User: Which surface of this Oscillospiraceae plasmid stabilization system protein does the antibody Fv cover?

Target: MDYRIRYLPVSRQNLDDILKYFSGFYPGTLLRFVMDQRQCIDNLRTQPLMYSVYADFPVYRHIPVGDYIVFYVVNESNRTVEIHRILNGKQNVQSILDKDIV

Starting design: VH: EVQLVESGGGLVQPGGSLRLSCAASGFTYDLGQNHWVRQAPGKGLEWVAYINLINGIKYYADSVKGRFTISADTSKNTAYLQMNSLRAEDTAVYYCARLDVQFDYDDDWFTFKTYWGQGTLVTVSS VL: DIQMTQSPSSLSASVGDRVTITCRASQSIDDFLAWYQQKPGKAPKLLIYSISSDQSGVPSRFSGSRSGTDFTLTISSLQPEDFATYYCQQLVSFPWTFGQGTKVEIK

Model: The modelled site is mostly helical, with a connecting loop, and mixes hydrophobic and charged side chains. All structures and outcomes here are computed, with no antibody made or measured. Numbering runs sequentially along each chain; antibody residues are marked heavy or light, and the rest are the target's.

User: What does heavy L99Y do?

Model: The starting design has no reliable pose, so the leucine's contacts are unknown. Predicted affinity rises, and the change is kept. This CDR-H3 tyrosine makes no consistent target contact, leaving the gain unexplained.

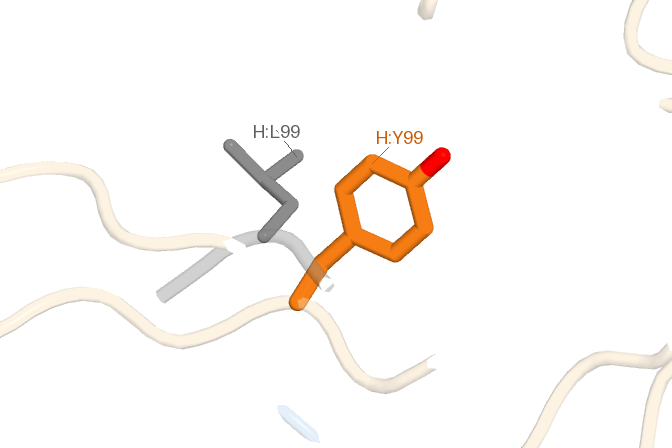
Heavy L99Y, old side chain gray and new orange, with no target residues (blue in other close-ups) near enough to draw. In every panel, a dashed line is a polar contact in that particular model; the text follows the consensus of the predictions, so the two can differ.

User: And light V92N on top of that?

Model: The valine's backbone hydrogen-bonds to that of G28. The variant underperforms in silico and is dropped. Asparagine only grazes G28, perhaps because CDR-L3 shifts.

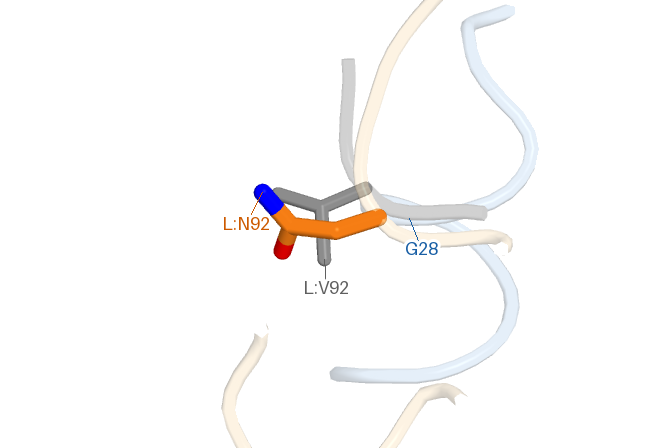
Light V92N beside G28.

User: What about heavy L31K?

Model: This CDR-H1 leucine hydrogen-bonds to S23 through its backbone. Predicted affinity falls, so leucine stays. Lysine finds no lasting partner, and CDR-H3 loses packing on I41 and D16, suggesting a wider disturbance.

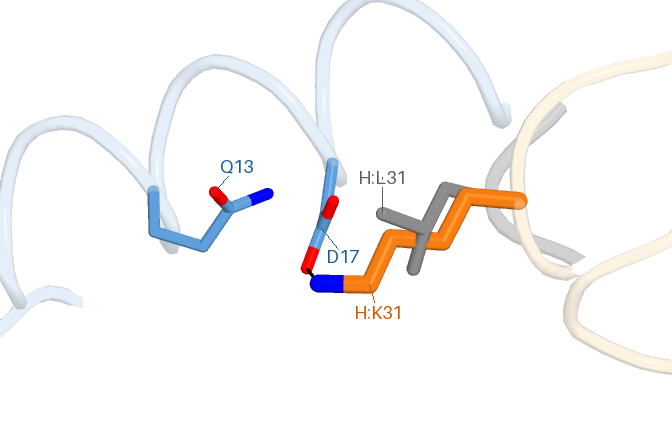
Heavy L31K near Q13 and D17, with the old binder laid onto the new pose.

User: Heavy D108G, heavy F110Y and light F32Y together?

Model: Heavy D108 forms a salt bridge with R45, heavy F110 contacts L19, V34 and Q37, and light F32 touches L31 and M35. The modelled interaction gets weaker, and none is kept. Heavy Y110 adds a hydrogen bond to Q37, but the salt bridge and M35 contact disappear. Any of the changes could contribute.

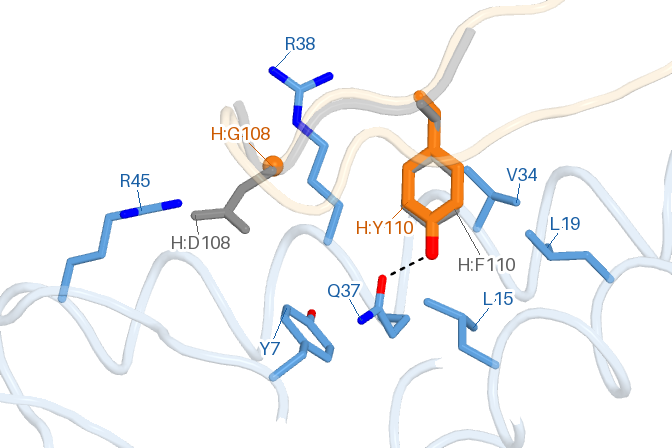
Heavy F110Y and D108G with L19, V34, Q37, R38 and R45.

User: How does light W96V fare?

Model: The tryptophan rests against P27 in the target's loop. Predicted affinity decreases, so tryptophan remains. Valine loses that contact, probably being too short to replace an aromatic face against proline.

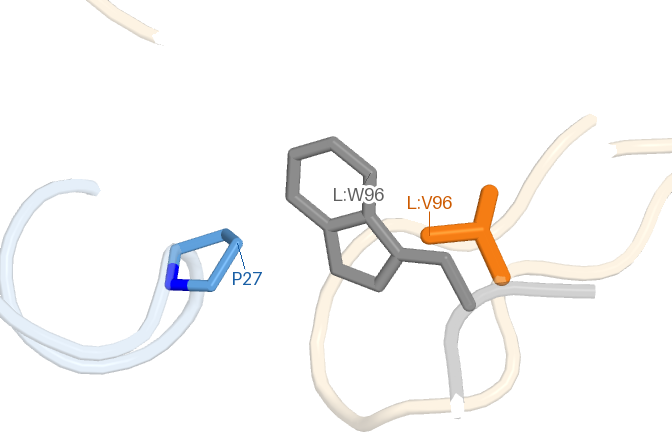
Light W96V beside P27.

User: And heavy Y105G?

Model: This CDR-H3 tyrosine lies against Y7, R12, L15 and D16, hydrogen-bonding to D16 and the R12 backbone. Predicted affinity falls sharply, and the change is discarded. No dependable pose remains, plausibly because glycine supplies neither ring nor hydroxyl.

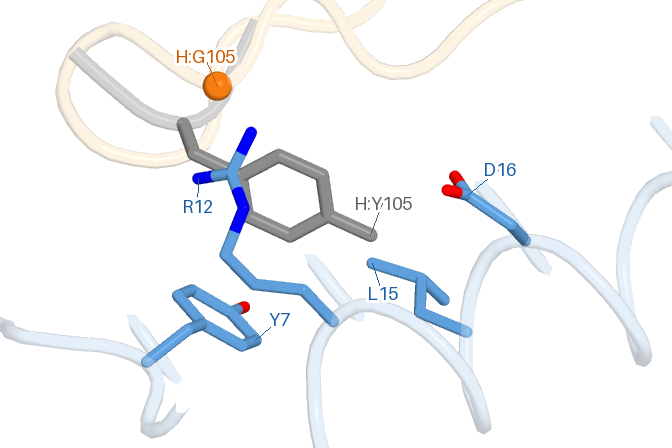
Heavy Y105G with Y7, R12, L15 and D16.

User: What happens with light I51V?

Model: This CDR-L2 isoleucine has no persistent target contact. The modelled interaction gets much weaker, so isoleucine stays. The pose becomes uncertain, which the contacts do not explain.

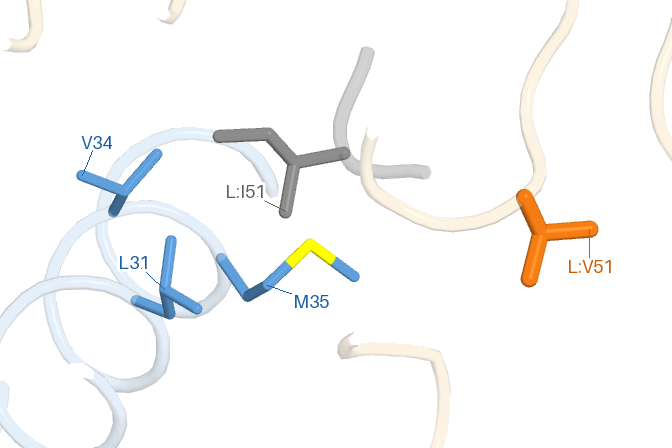
Light I51V laid onto the earlier design's pose, near L31, V34 and M35.

User: Light F94T?

Model: The CDR-L3 phenylalanine sits against Y26 and P27. Predicted affinity decreases, and the variant is set aside. It cannot be placed reliably; small, polar threonine may cover this patch poorly.

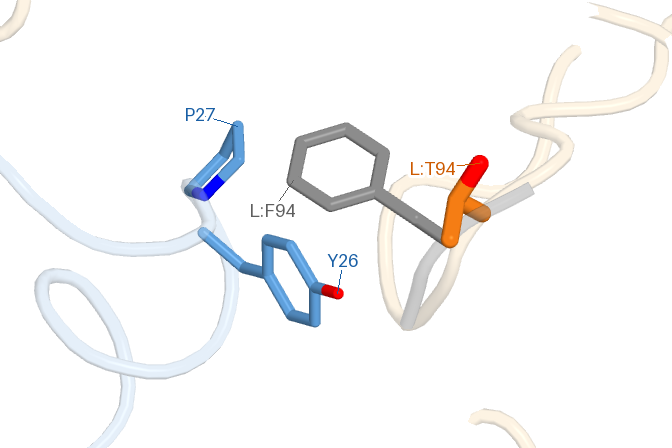
Light F94T with Y26 and P27.

User: What about heavy I54V, heavy Y105D and light S52N?

Model: Heavy I54 brushes K20, Y21 and G24, heavy Y105 holds the patch around R12, and light S52 skims R38. The combination underperforms in silico and is dropped. Aspartate only grazes R12, while the other two lose steady contact. Losing the ring may matter most, though that is not isolated here.

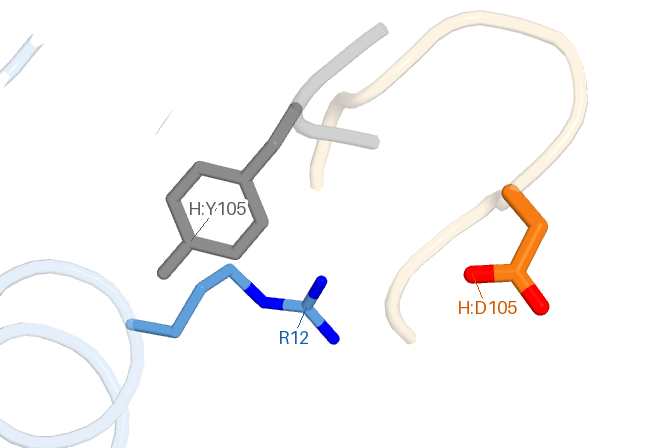
Heavy Y105D near R12, with the old binder laid onto the new pose.

User: And heavy D108G alone?

Model: The aspartate pairs with R45. Without it predicted affinity falls, so it stays. Glycine makes only glancing contact with Y7, I41 and R45, and a new backbone hydrogen bond from heavy D107 to R45 apparently fails to compensate.

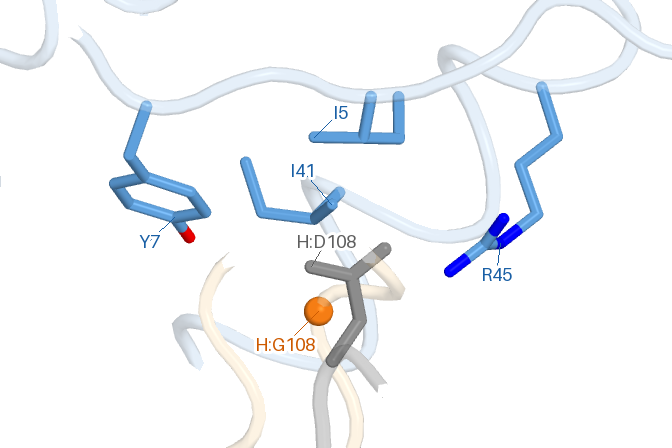
Heavy D108G with I5, Y7, I41 and R45.

User: What does heavy Y105L do?

Model: The tyrosine provides both packing and hydrogen bonds around R12 and D16. Predicted affinity decreases steeply, and tyrosine is retained. Leucine yields no trustworthy pose, suggesting that hydrophobic bulk alone is insufficient.

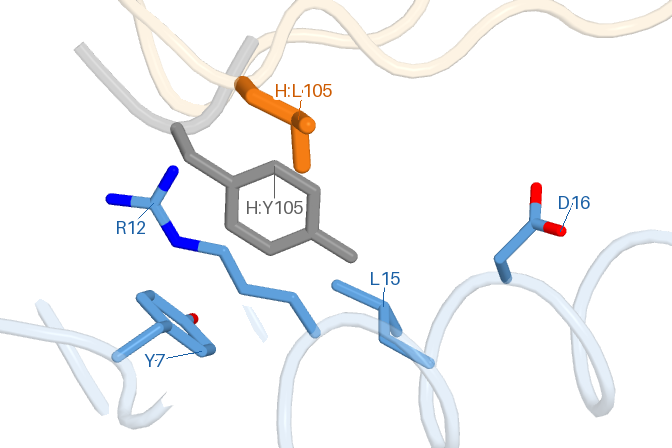
Heavy Y105L with Y7, R12, L15 and D16.

User: Heavy Q33N, F103W and D108N together?

Model: Heavy Q33 brushes S23, heavy F103 contacts Y7, L15 and I41, and heavy D108 pairs with R45. The modelled interaction gets much stronger, making this the best design so far.

Heavy N33 hydrogen-bonds to the S23 backbone, and heavy W103 spans L15, L19, V34, Q37 and R38. Heavy N108 trades the salt bridge for hydrogen bonds to Y7, D42 and the R38 backbone. The larger ring probably covers more helical surface, while an amide can donate hydrogen bonds that aspartate cannot. No single change can take the credit.

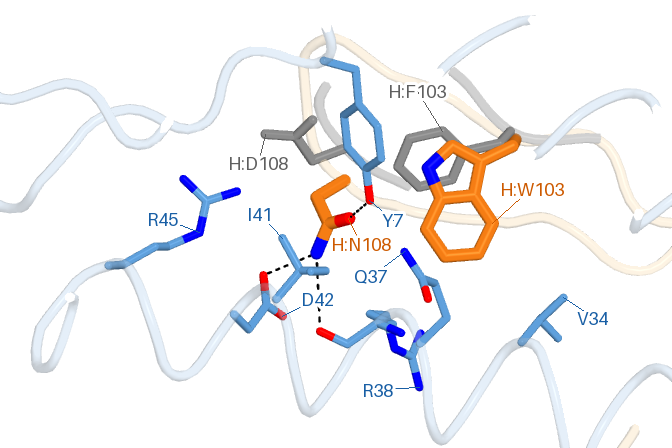
Heavy F103W and D108N with Y7, V34, Q37, R38, I41, D42 and R45.

User: From there, light D30G?

Model: This CDR-L1 aspartate forms a salt bridge with R32. Predicted affinity is essentially unchanged, and aspartate stays. Glycine loses the contact, so the bridge may contribute little.

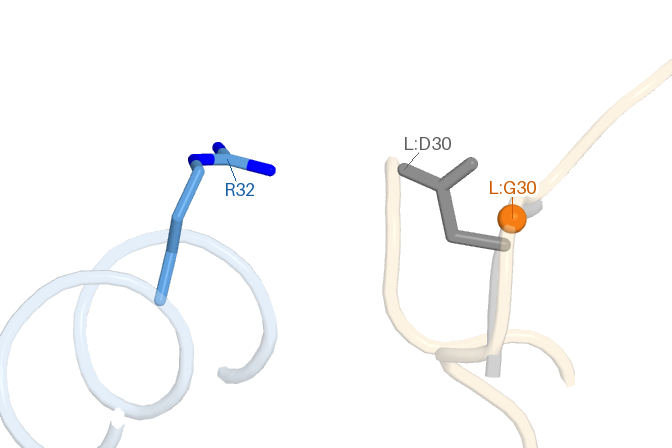
Light D30G beside R32.

User: How about heavy Y99V with light L91F and F94L?

Model: Heavy Y99 now contacts S23, P27 and L30 and hydrogen-bonds to the F25 backbone. Light L91 holds P27 and G28, and light F94 touches Y26. The variant underperforms badly in silico and is discarded. Both light positions keep their contacts, with light F91 adding L31, but heavy V99 disengages. That loss is a plausible cause, though not isolated.

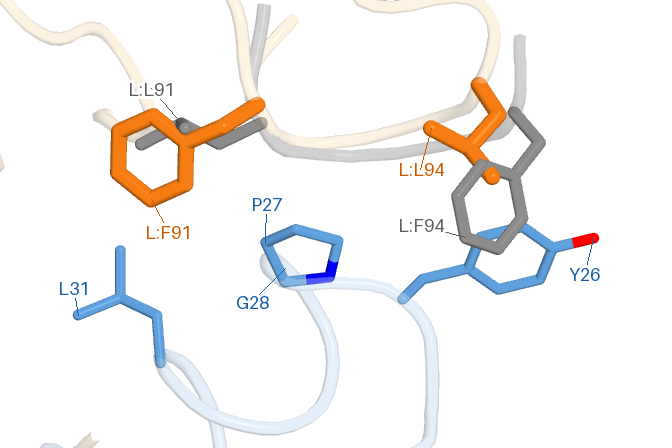
Light L91F and F94L with Y26, P27, G28 and L31.

User: And light V92Y?

Model: The valine now only skims Y26. Predicted affinity falls a long way, so valine remains. Tyrosine brushes Y26 and G28, while heavy G32 and heavy Y99 lose their hydrogen bonds to S23 and F25. Its bulk may unsettle the fit around the loop.

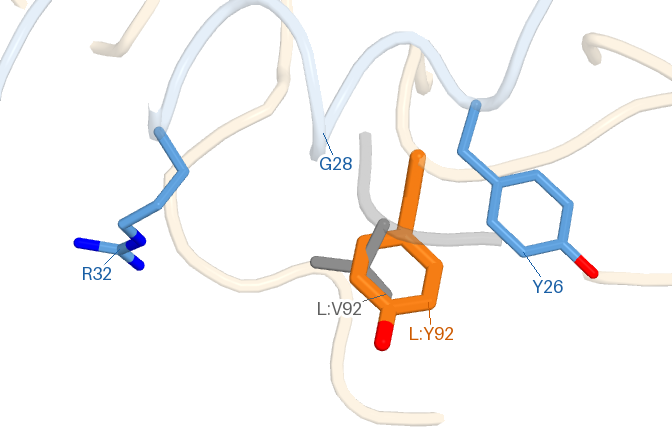
Light V92Y with Y26, G28 and R32.

User: Light F94L by itself?

Model: The phenylalanine leans on Y26. Predicted affinity increases, and this becomes the best design so far. Leucine touches the same residue, so the contacts do not explain the gain, but a ring seems unnecessary here.

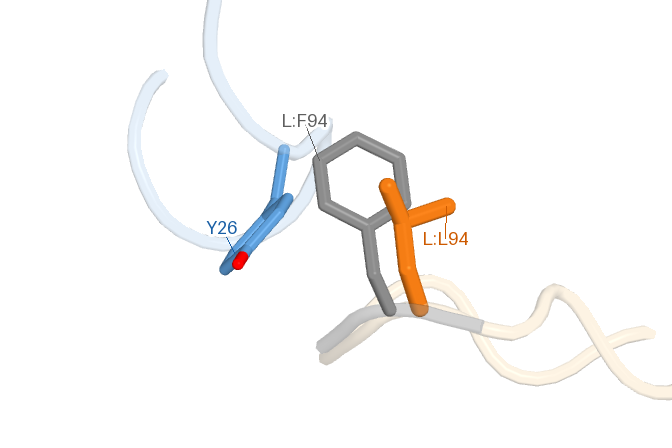
Light F94L beside Y26.

User: What about heavy G32R, W109D and F110Y?

Model: The heavy G32 backbone hydrogen-bonds to S23, heavy W109 lies against R38, and heavy F110 covers V34, M35 and R38. The modelled interaction gets weaker, and none is kept. Aspartate gains a salt bridge to R38 and tyrosine adds L31, but arginine loses the S23 hydrogen bond and approaches the positive K20. Repulsion may be part of the cost.

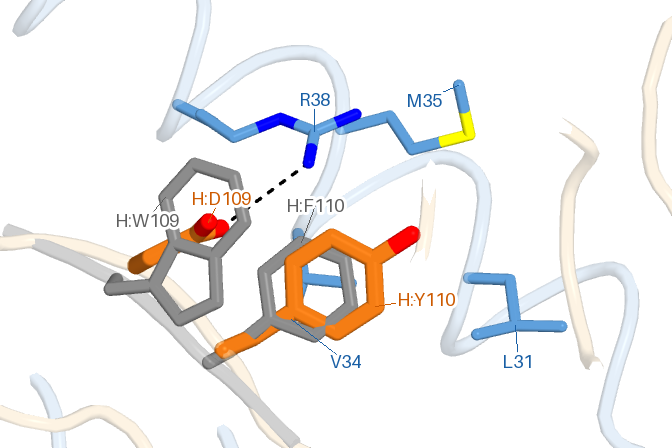
Heavy F110Y and W109D with L31, V34, M35 and R38.

User: And heavy F110Y alone?

Model: The phenylalanine covers V34, M35 and R38. Predicted affinity decreases, so it stays. Tyrosine keeps only V34, and heavy D106 loses its salt bridge to R12. A hydroxyl may suit this largely nonpolar patch poorly, consistent with both combinations containing it.

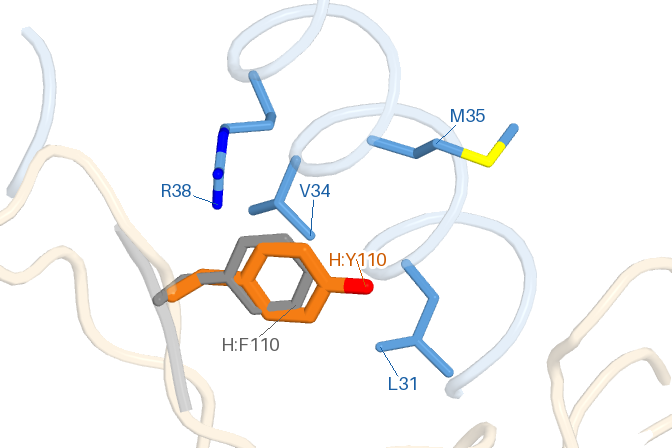
Heavy F110Y with L31, V34, M35 and R38.

User: Which design comes out best overall?

Model: The one carrying heavy Q33N, L99Y, F103W and D108N with light F94L. Its modelled interface is confident, and its predicted affinity is far above the start's.

Final design: VH: EVQLVESGGGLVQPGGSLRLSCAASGFTYDLGNNHWVRQAPGKGLEWVAYINLINGIKYYADSVKGRFTISADTSKNTAYLQMNSLRAEDTAVYYCARYDVQWDYDDNWFTFKTYWGQGTLVTVSS VL: DIQMTQSPSSLSASVGDRVTITCRASQSIDDFLAWYQQKPGKAPKLLIYSISSDQSGVPSRFSGSRSGTDFTLTISSLQPEDFATYYCQQLVSLPWTFGQGTKVEIK

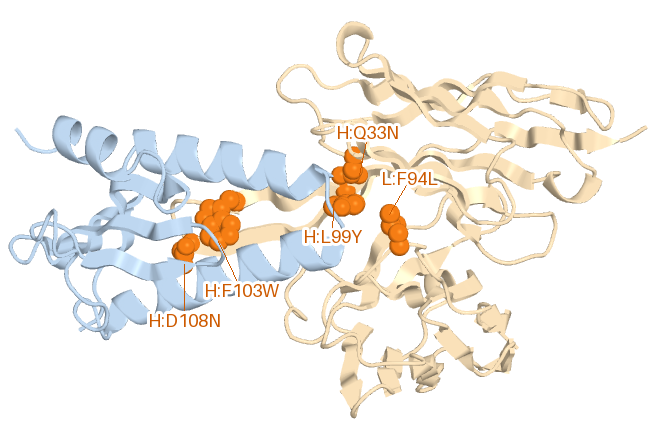
The final complex, target pale blue and binder pale orange, with side chains that differ from the start as orange spheres.

User: What does this target want from a binder?

Model: The predictions favor an aromatic CDR-H3. Heavy Y105 combines packing with hydrogen bonds around R12 and D16, and heavy Y99 does likewise at the loop around F25. Heavy W103 and F110 cover the helical surface near V34 and R38. Amides at heavy 33 and 108 supply hydrogen bonds, though their benefit is seen only together with heavy W103. Around Y26 and P27, the predictions favor hydrophobic side chains: leucine at light 94, tryptophan at light 96 and valine at light 92.

They disfavor glycine, leucine or aspartate at heavy 105, glycine at heavy 108, a hydroxyl on heavy F110, small polar residues at light 92 or 94, and tyrosine at light 92. Positive charge at heavy 31, and possibly heavy 32, also looks unfavorable, as does shortening light I51 despite its lack of steady target contact.